# Shaping an antibody against a putative endonuclease

A helical threonine, touched by both chains of the starting antibody Fv, marks this site on a putative endonuclease from the Terrabacteria group.

Target sequence: MAEKFYFYVLHCADNTLYAGYTVDLEKRFLAHSNGQGAKYTRIKTRQPLQLIYSESYPTKSLAMQREYQFKQLTRSEKENFLATKNVYFNDNKIKKR

Starting Fv: VH: QVQLVQSGAEVKKPGASVKVSCKAFGYTFTNYVMHWVRQAPGQGLEWVGWIAAKPGKTNYAQKFQGRVTMTRDTSISTAYMELSRLRSDDTAVYYCARQHGNINALGIWGQGTMVTVSS VL: DIQMTQSPSSVSASVGDRVTIACRASESVILDVNWYQQRPGKAPQLLIYAAFVLQSGVPSRFSGSGSGTDFTLTINSLQPEDFATYYCQQTFKGSYTFGGGTKLEIK

Predicted complex (target, then binder):
Amino acid sequence: MAEKFYFYVLHCADNTLYAGYTVDLEKRFLAHSNGQGAKYTRIKTRQPLQLIYSESYPTKSLAMQREYQFKQLTRSEKENFLATKNVYFNDNKIKKR
Amino acid sequence: QVQLVQSGAEVKKPGASVKVSCKAFGYTFTNYVMHWVRQAPGQGLEWVGWIAAKPGKTNYAQKFQGRVTMTRDTSISTAYMELSRLRSDDTAVYYCARQHGNINALGIWGQGTMVTVSS
Amino acid sequence: DIQMTQSPSSVSASVGDRVTIACRASESVILDVNWYQQRPGKAPQLLIYAAFVLQSGVPSRFSGSGSGTDFTLTINSLQPEDFATYYCQQTFKGSYTFGGGTKLEIK
């Protein structure tokens, strides 16, 4: 099977966002959800987490570039980026996912 | 079968406003983002902005901030673009275009609406 | 808003030629570039998205390349139907700005 490289975004319970990179979305999301992910997502008030967006890339470098650039965006710019992906905040659609 | 049908041509005086409609057929209107793109006669494409149909969230090109308003009526699957304080250089064909699937590309376009602003 | 500088503004070529059209973004957009073809009197049609992915039904003589700030559309072995205007578009950060266009004319 062709290996895929993922950029992804989590919505935290305190309404903050976490962006990351992984080769295995399911494994990484479980690690975050079990308190074994990043320091940012281990905070109790940020749990539970929701995987709200992911995007695959043909190379690790491209996925990591997307993660870095997304992290540099203002909150408003992050929301605009996600809105064009049909992902919205404080909305039934986001909570469902 | 997926189709965007726009309102008819408009002739306006400078200083007026125009509101163009775009009715969607053949898909679930609230699941997509609608864009507006204009093209002056003999000129290139110019992105005006988008509206996310479900929440009504908008984002406009800096050039149009303060003059453009995008709205929609989800009950009739219709998007609208209103441009105020018209000038002669607003003369253009105005297109609505739906964002294509899960990609950030404009795959379905309306037929265009000619708006002429003449003194 | 991110600006796209497209060159050349026009090109004259013959059937069978290879043509290359360039776009430069004012900041890195990674792969968030689309290419459109517009024939006279028609709405634009999507050719390429994500810098290099051909839209369904687009002939393989079209290709896209680049990443970051510099992007290229290449048409190999021009056909009569390829004489049109071409636009690049960036889609990063929720804005969707177009390049100025390249008119491809028959020599």
């Amino acid at each position: 099977m062709a290996e895929k490289f993922y950029f992804y975004v989590l919505h935290c319970a305190d309404n903050t966002l976490y962006a990351g990179y992984t080769v295995d979305l399911e494994k990484r999301f479980l690690a975050h959800s079990n308190g074994q992910g990043a320091k940012y997502t281990r905070i109790k008030t940020r749990q539970p987490l929701q995987l709200i967006y992911s995007e695959s890339y043909p190379t690790k470098s491209l996925a990591m570039q997307r993660e870095y650039q997304f992290k540099q965006l203002t909150r408003s710019e992050k929301e605009n980026f996600l809105a064009t992906k049909n992902v919205y905040f404080n909305d039934n659609k986001i909570k469902k996912r | 079968q997926v189709q965007l049908v726009q309102s008819g041509a408009e002739v306006k005086k400078p200083g007026a406003s125009v509101k163009v409609s775009c009715k969607a057929f053949g898909y679930t209107f609230t699941n997509y983002v609608m864009h507006w793109v204009r093209q002056a006669p003999g000129q290139g494409l110019e992105w005006v902005g988008w509206i996310a149909a479900k929440p009504g969230k908008t984002n406009y090109a800096q050039k149009f901030q303060g003059r453009v308003t995008m709205t929609r009526d989800t009950s009739i699957s219709t998007a609208y673009m209103e441009l105020s304080r018209l000038r002669s250089d607003d003369t253009a064909v105005y297109y609505c275009a739906r964002q294509h699937g899960n990609i950030n590309a404009l795959g379905i376009w309306g037929q265009g609406t000619m708006v002429t602003v003449s003194s | 808003d991110i600006q796209m500088t497209q060159s050349p503004s026009s090109v004259s070529a013959s059937v069978g030629d290879r043509v290359t059209i360039a776009c430069r973004a004012s900041e890195s957009v990674i792969l968030d570039v689309n290419w459109y073809q517009q024939r006279p009197g028609k709405a634009p049609q999507l050719l390429i998205y994500a810098a290099f992915v051909l839209q369904s039904g687009v002939p393989s003589r079209f290709s896209g390349s680049g990443s970051g700030t510099d992007f290229t559309l290449t048409i190999n072995s021009l056909q009569p139907e390829d004489f049109a205007t071409y636009y690049c578009q960036q889609t990063f950060k929720g804005s969707y700005t177009f390049g100025g266009g390249t008119k491809l004319e028959i020599k």

Every structure and outcome here is computed, and none is confirmed by experiment. Antibody residues carry HC (heavy chain) or LC (light chain) and are numbered sequentially along each chain; unprefixed residues belong to the target. Each swap is made in, and compared with, the best design so far, called the incumbent.

## 1. HC V33->L

HC V33, in CDR-H1, only grazes A83, T84 and Y88. What does leucine do to binding? It is predicted to improve it, and this design becomes the incumbent. Leucine packs against T84, probably because its extra length closes a gap.

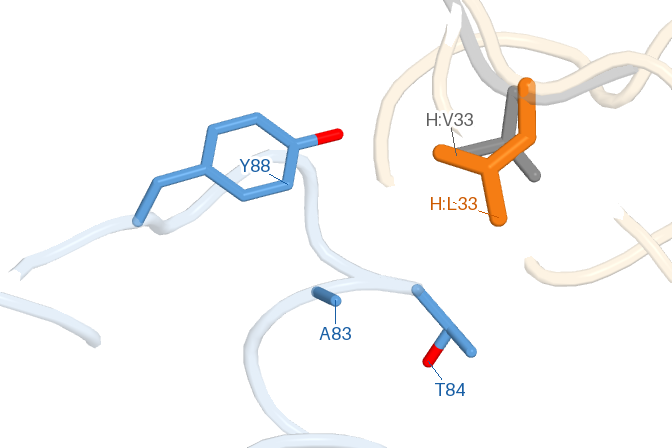
HC V33->L, with the old side chain gray, the new one orange, and target A83, T84 and Y88 blue. Dashes in these pictures mark polar contacts in a single prediction; the text follows the consensus of the predictions, so the two can differ.

## 2. HC K57->E

HC K57, in CDR-H2, hydrogen-bonds to N80 and lies against N80 and A83. Is the glutamate variant a stronger binder? No, it is predicted to be far weaker. No reliable pose emerges. Reversing the charge may cost those contacts and repel nearby E79.

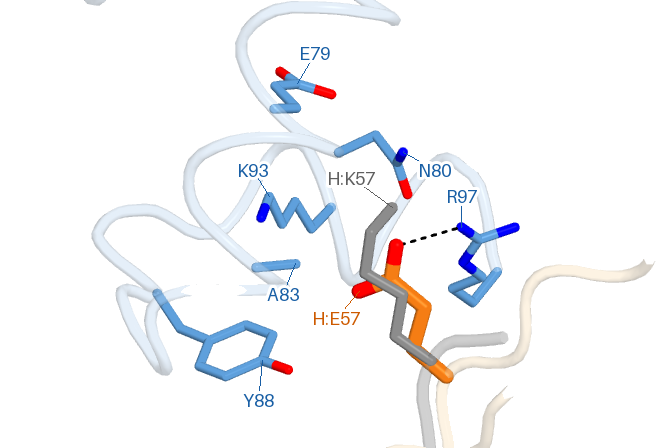
HC K57->E with target residues including E79, N80 and A83.

## 3. HC L33->Q

HC L33 rests on T84. How does glutamine affect binding strength? Predicted strength decreases. Glutamine hydrogen-bonds to Y88 and the A83 backbone, while HC N104 loses a hydrogen bond to K85. The new bonds apparently do not repay the loss of nonpolar packing, perhaps because an amide must shed water to form them.

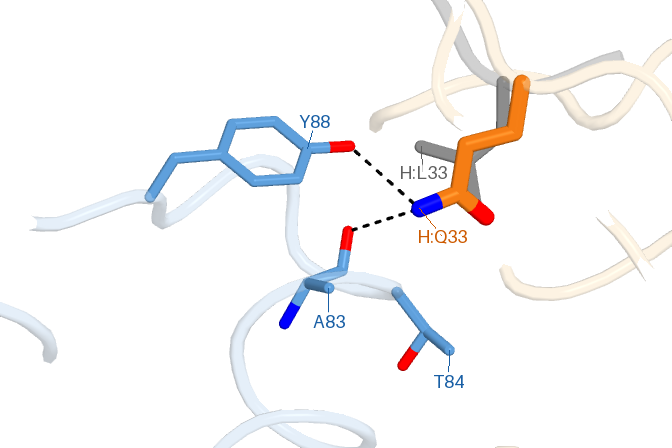
HC L33->Q with target A83, T84 and Y88.

## 4. LC F52->Y

LC F52, in CDR-L2, makes no lasting contact with the target. What does tyrosine do to binding? Next to nothing in the prediction, so the incumbent stays. Tyrosine merely brushes P58, probably too lightly to matter.

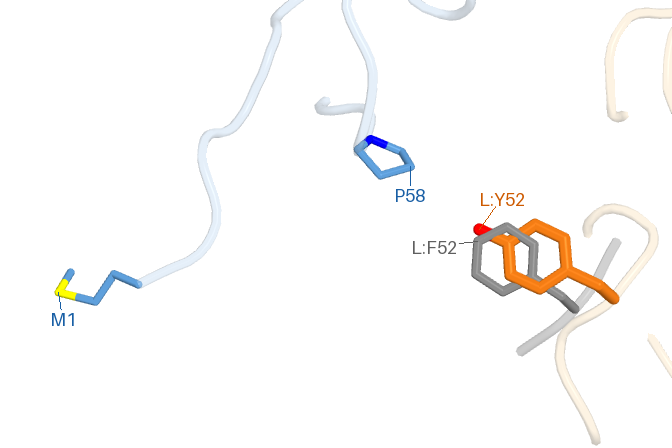
LC F52->Y with target M1 and P58.

## 5. LC G94->A

LC G94, in CDR-L3, skims N80, F81 and T84. Is the alanine variant a stronger binder? No, it is expected to bind about as well, and glycine stays.

Alanine holds no steady contact itself. HC N104 loses its hydrogen bonds to T84 and K85 and shifts its packing from K85 to T84, while HC Q99 gains packing on T84 and HC N102 on K85. These changes may cancel out.

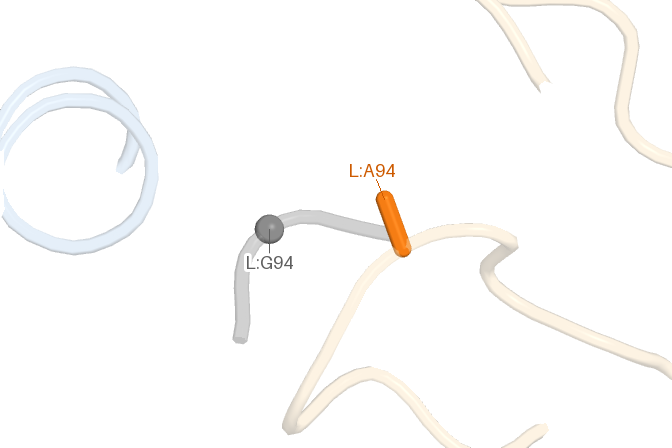
LC G94->A, with the old binder laid onto the new pose and no target residue close enough to draw.

## 6. LC F92->Y

LC F92, in CDR-L3, lies against R66, Q69 and L73. How does tyrosine affect binding strength? Computed strength is essentially unchanged, and phenylalanine stays. Tyrosine keeps only the Q69 contact, but HC K57 now touches E79, which may compensate.

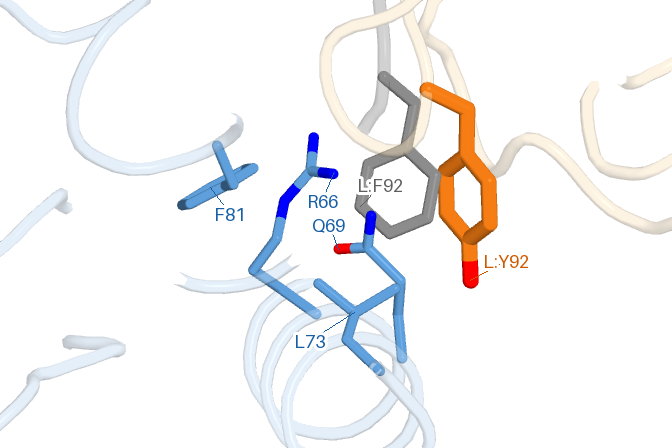
LC F92->Y with target R66, Q69, L73 and F81.

## 7. LC F52->I

LC F52 still has no steady partner on the target. What does isoleucine do to binding? It has no clear predicted effect and is not kept. Isoleucine finds no partner either, suggesting that this position lies outside the working interface.

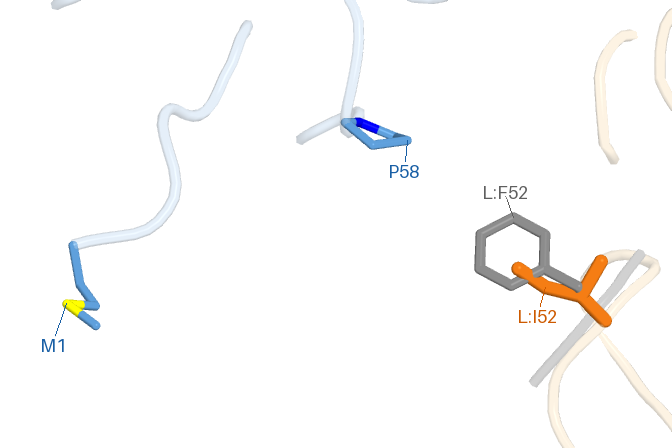
LC F52->I with target M1 and P58.

## 8. LC D32->I

LC D32, in CDR-L1, forms a salt bridge with R66 but also sits near the like-charged E55. Is the isoleucine variant a stronger binder? No, it is predicted to be much weaker, and the antibody cannot be placed with confidence. Losing the salt bridge probably outweighs any relief from repulsion.

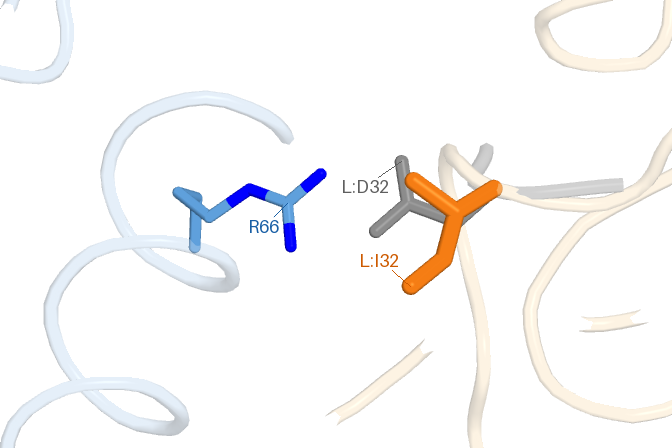
LC D32->I laid onto the earlier design's pose, with target R66.

## 9. HC A52->I

HC A52, in CDR-H2, sits against Y88. How does isoleucine affect binding strength? Modelled strength decreases. Isoleucine contacts A83 instead of Y88, which suggests that a branched side chain cannot fit where the methyl group does.

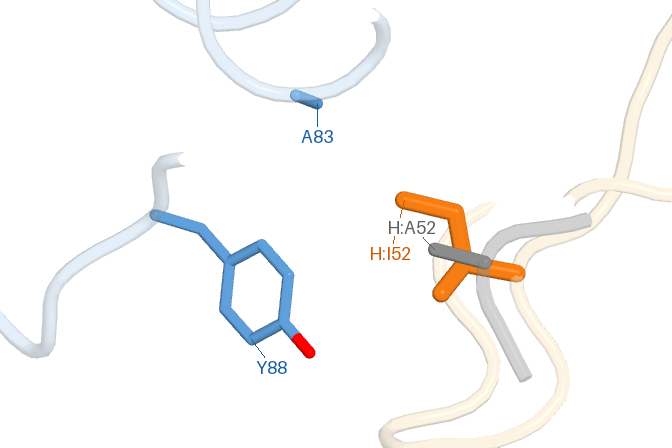
HC A52->I with target A83 and Y88.

## 10. HC N104->V

HC N104, in CDR-H3, hydrogen-bonds to T84 and K85 and leans on K85. What does valine do to binding? It improves predicted binding and joins HC L33 in the incumbent.

Valine packs against T84, while LC Y96 loses its contact there. HC N59 gains a hydrogen bond to N80, and HC N102 gains packing and a backbone hydrogen bond with K85. A compact nonpolar group may suit the threonine's methyl and let its neighbours settle.

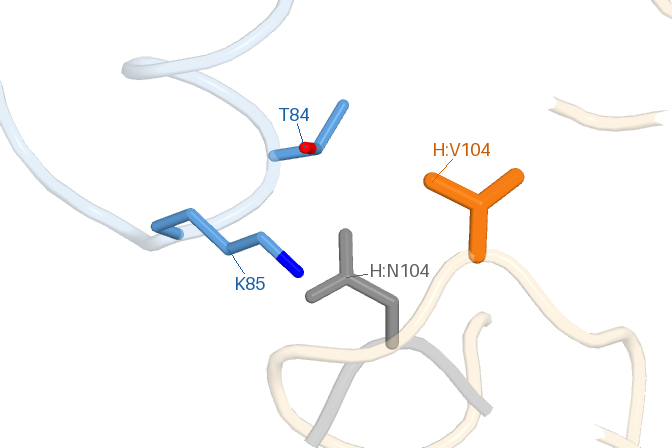
HC N104->V with target T84 and K85.

## 11. HC N59->H

HC N59, in CDR-H2, touches and hydrogen-bonds to N80. Is the histidine variant a stronger binder? No, it is predicted to bind about as well, and asparagine stays. Histidine makes the same contacts, so its ring seems able to stand in for the amide.

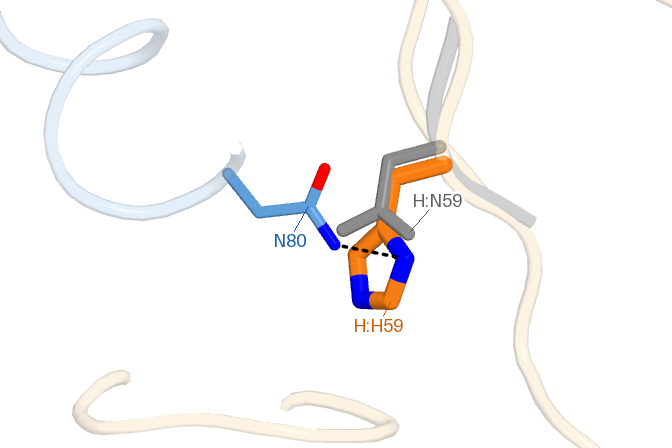
HC N59->H with target N80.

## 12. HC L33->I

HC L33 packs against T84. How does its isomer, isoleucine, affect binding strength? Predicted strength hardly changes, and leucine stays. Isoleucine keeps the T84 contact, although HC A52 leaves Y88 and HC N102 loses a hydrogen bond to N86. Nonpolar bulk of this size seems to matter more than where it branches.

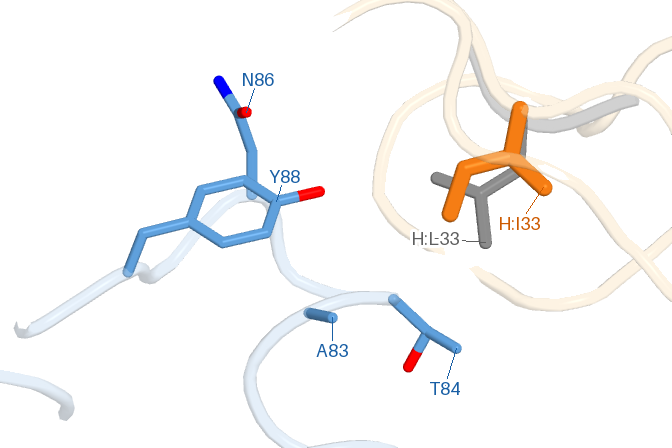
HC L33->I with target A83, T84, N86 and Y88.

## 13. LC D32->Y

LC D32 pairs with the positive charge of R66. What does tyrosine do to binding? It severely impairs predicted binding, leaving no trustworthy pose. Like isoleucine, tyrosine is larger and uncharged, so the missing salt bridge is the likely cause, though crowding may contribute.

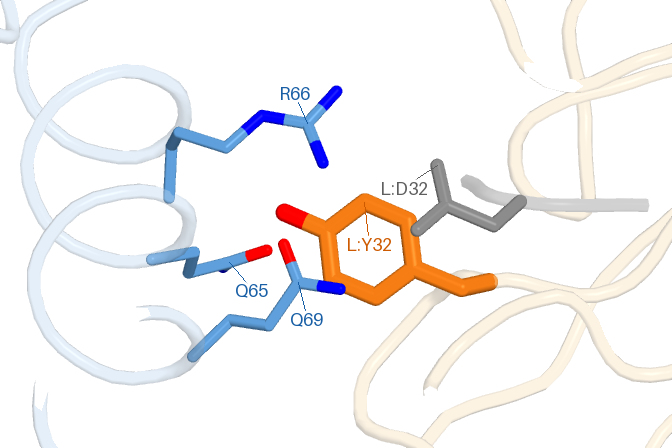
LC D32->Y with target Q65, R66 and Q69.

## 14. HC V104->Y

HC V104 rests against T84. Is the tyrosine variant a stronger binder? No, it is computed to be far weaker. Tyrosine lies on K85 instead, and HC N102 loses its hold on K85 and N86, although LC Y96 regains T84. The ring is probably too large for valine's space and displaces its loop neighbour.

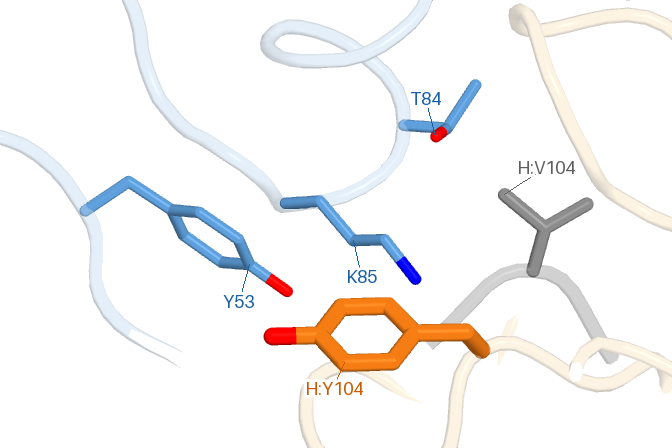
HC V104->Y, with the old binder laid onto the new pose, and target Y53, T84 and K85.

## 15. HC N102->W

HC N102, in CDR-H3, packs against K85, bonds to it through the backbone, and hydrogen-bonds to N86. How does tryptophan affect binding strength? Predicted strength decreases. The K85 contacts survive, but the N86 bond disappears and HC A52 leaves Y88. A small amide appears better suited to this target loop than a bulky ring.

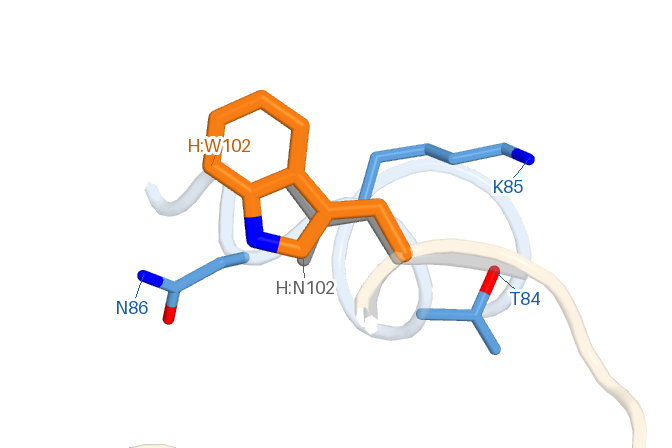
HC N102->W with target T84, K85 and N86.

## 16. HC L33->E

HC L33 offers T84 a nonpolar surface. What does glutamate do to binding? It is predicted to impair it greatly, and the pose becomes uncertain. Burying an unpaired charge here would plausibly cost even more than burying glutamine's neutral amide.

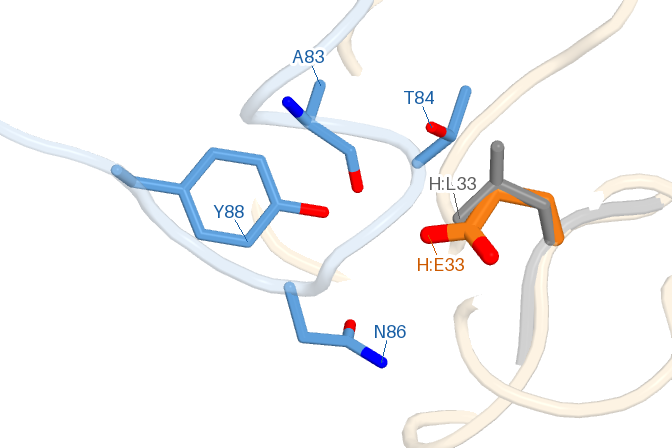
HC L33->E laid onto the earlier design's pose, with target A83, T84, N86 and Y88.

## 17. HC A52->R

HC A52 touches Y88. Is the arginine variant a stronger binder? No, it is expected to be weaker. Arginine leaves Y88, hydrogen-bonds to the A83 backbone, and both touches and bonds to N86, while HC N102 loses its own N86 bond. As with isoleucine, a larger residue seems to trade a close fit for less useful contacts.

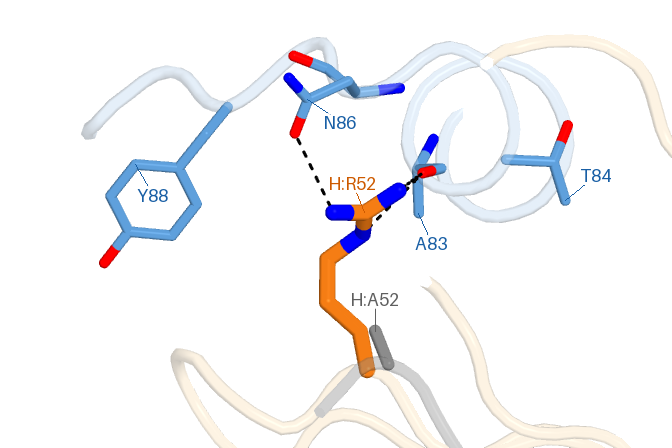
HC A52->R with target A83, T84, N86 and Y88.

## 18. LC I30->L

LC I30, in CDR-L1, lies across Q65, R66 and Q69. How does leucine affect binding strength? Predicted strength increases, and this design becomes the incumbent. Leucine keeps Q65 and R66 but gives up Q69, so the contacts alone do not explain the gain.

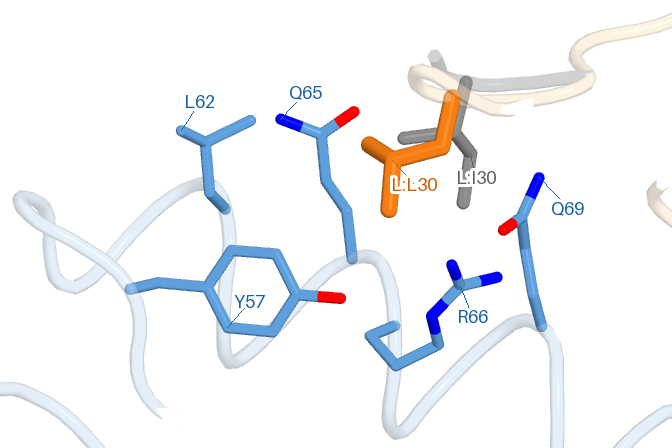
LC I30->L with target Y57, L62, Q65, R66 and Q69.

## What this target wants

The best design carries HC V33->L / HC N104->V / LC I30->L. It has a confidently modelled interface and is predicted to bind far better than the start.

Final Fv: VH: QVQLVQSGAEVKKPGASVKVSCKAFGYTFTNYLMHWVRQAPGQGLEWVGWIAAKPGKTNYAQKFQGRVTMTRDTSISTAYMELSRLRSDDTAVYYCARQHGNIVALGIWGQGTMVTVSS VL: DIQMTQSPSSVSASVGDRVTIACRASESVLLDVNWYQQRPGKAPQLLIYAAFVLQSGVPSRFSGSGSGTDFTLTINSLQPEDFATYYCQQTFKGSYTFGGGTKLEIK

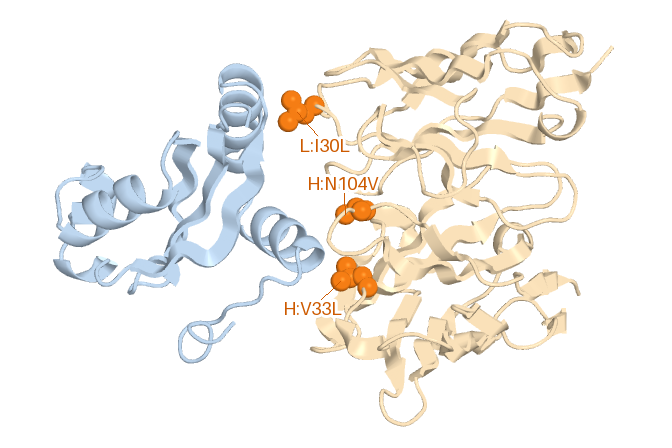
The whole final complex, with the target pale blue, the binder pale orange and the side chains that differ from the start as orange spheres.

Around T84, the predictions favor nonpolar side chains of moderate size: leucine or isoleucine at HC 33 and valine at HC 104, alongside the untested HC W50. Next to Y88, they favor a small alanine at HC 52.

Polar contacts surround this patch. The predictions favor lysine at HC 57 and asparagine or histidine at HC 59 facing N80, with asparagine at HC 102 for K85 and N86. On the light chain, they favor aspartate at LC 32 to pair with R66, and leucine at LC 30 beside it. LC 52, LC 92 and LC 94 tolerate the swaps tried, without benefit.

The predictions argue against glutamate at HC 33 or HC 57, glutamine at HC 33, removing the acid at LC 32, and bulky residues at HC 52, HC 102 or HC 104. New hydrogen bonds are no assurance of better predicted binding when they come at the cost of well-fitted packing.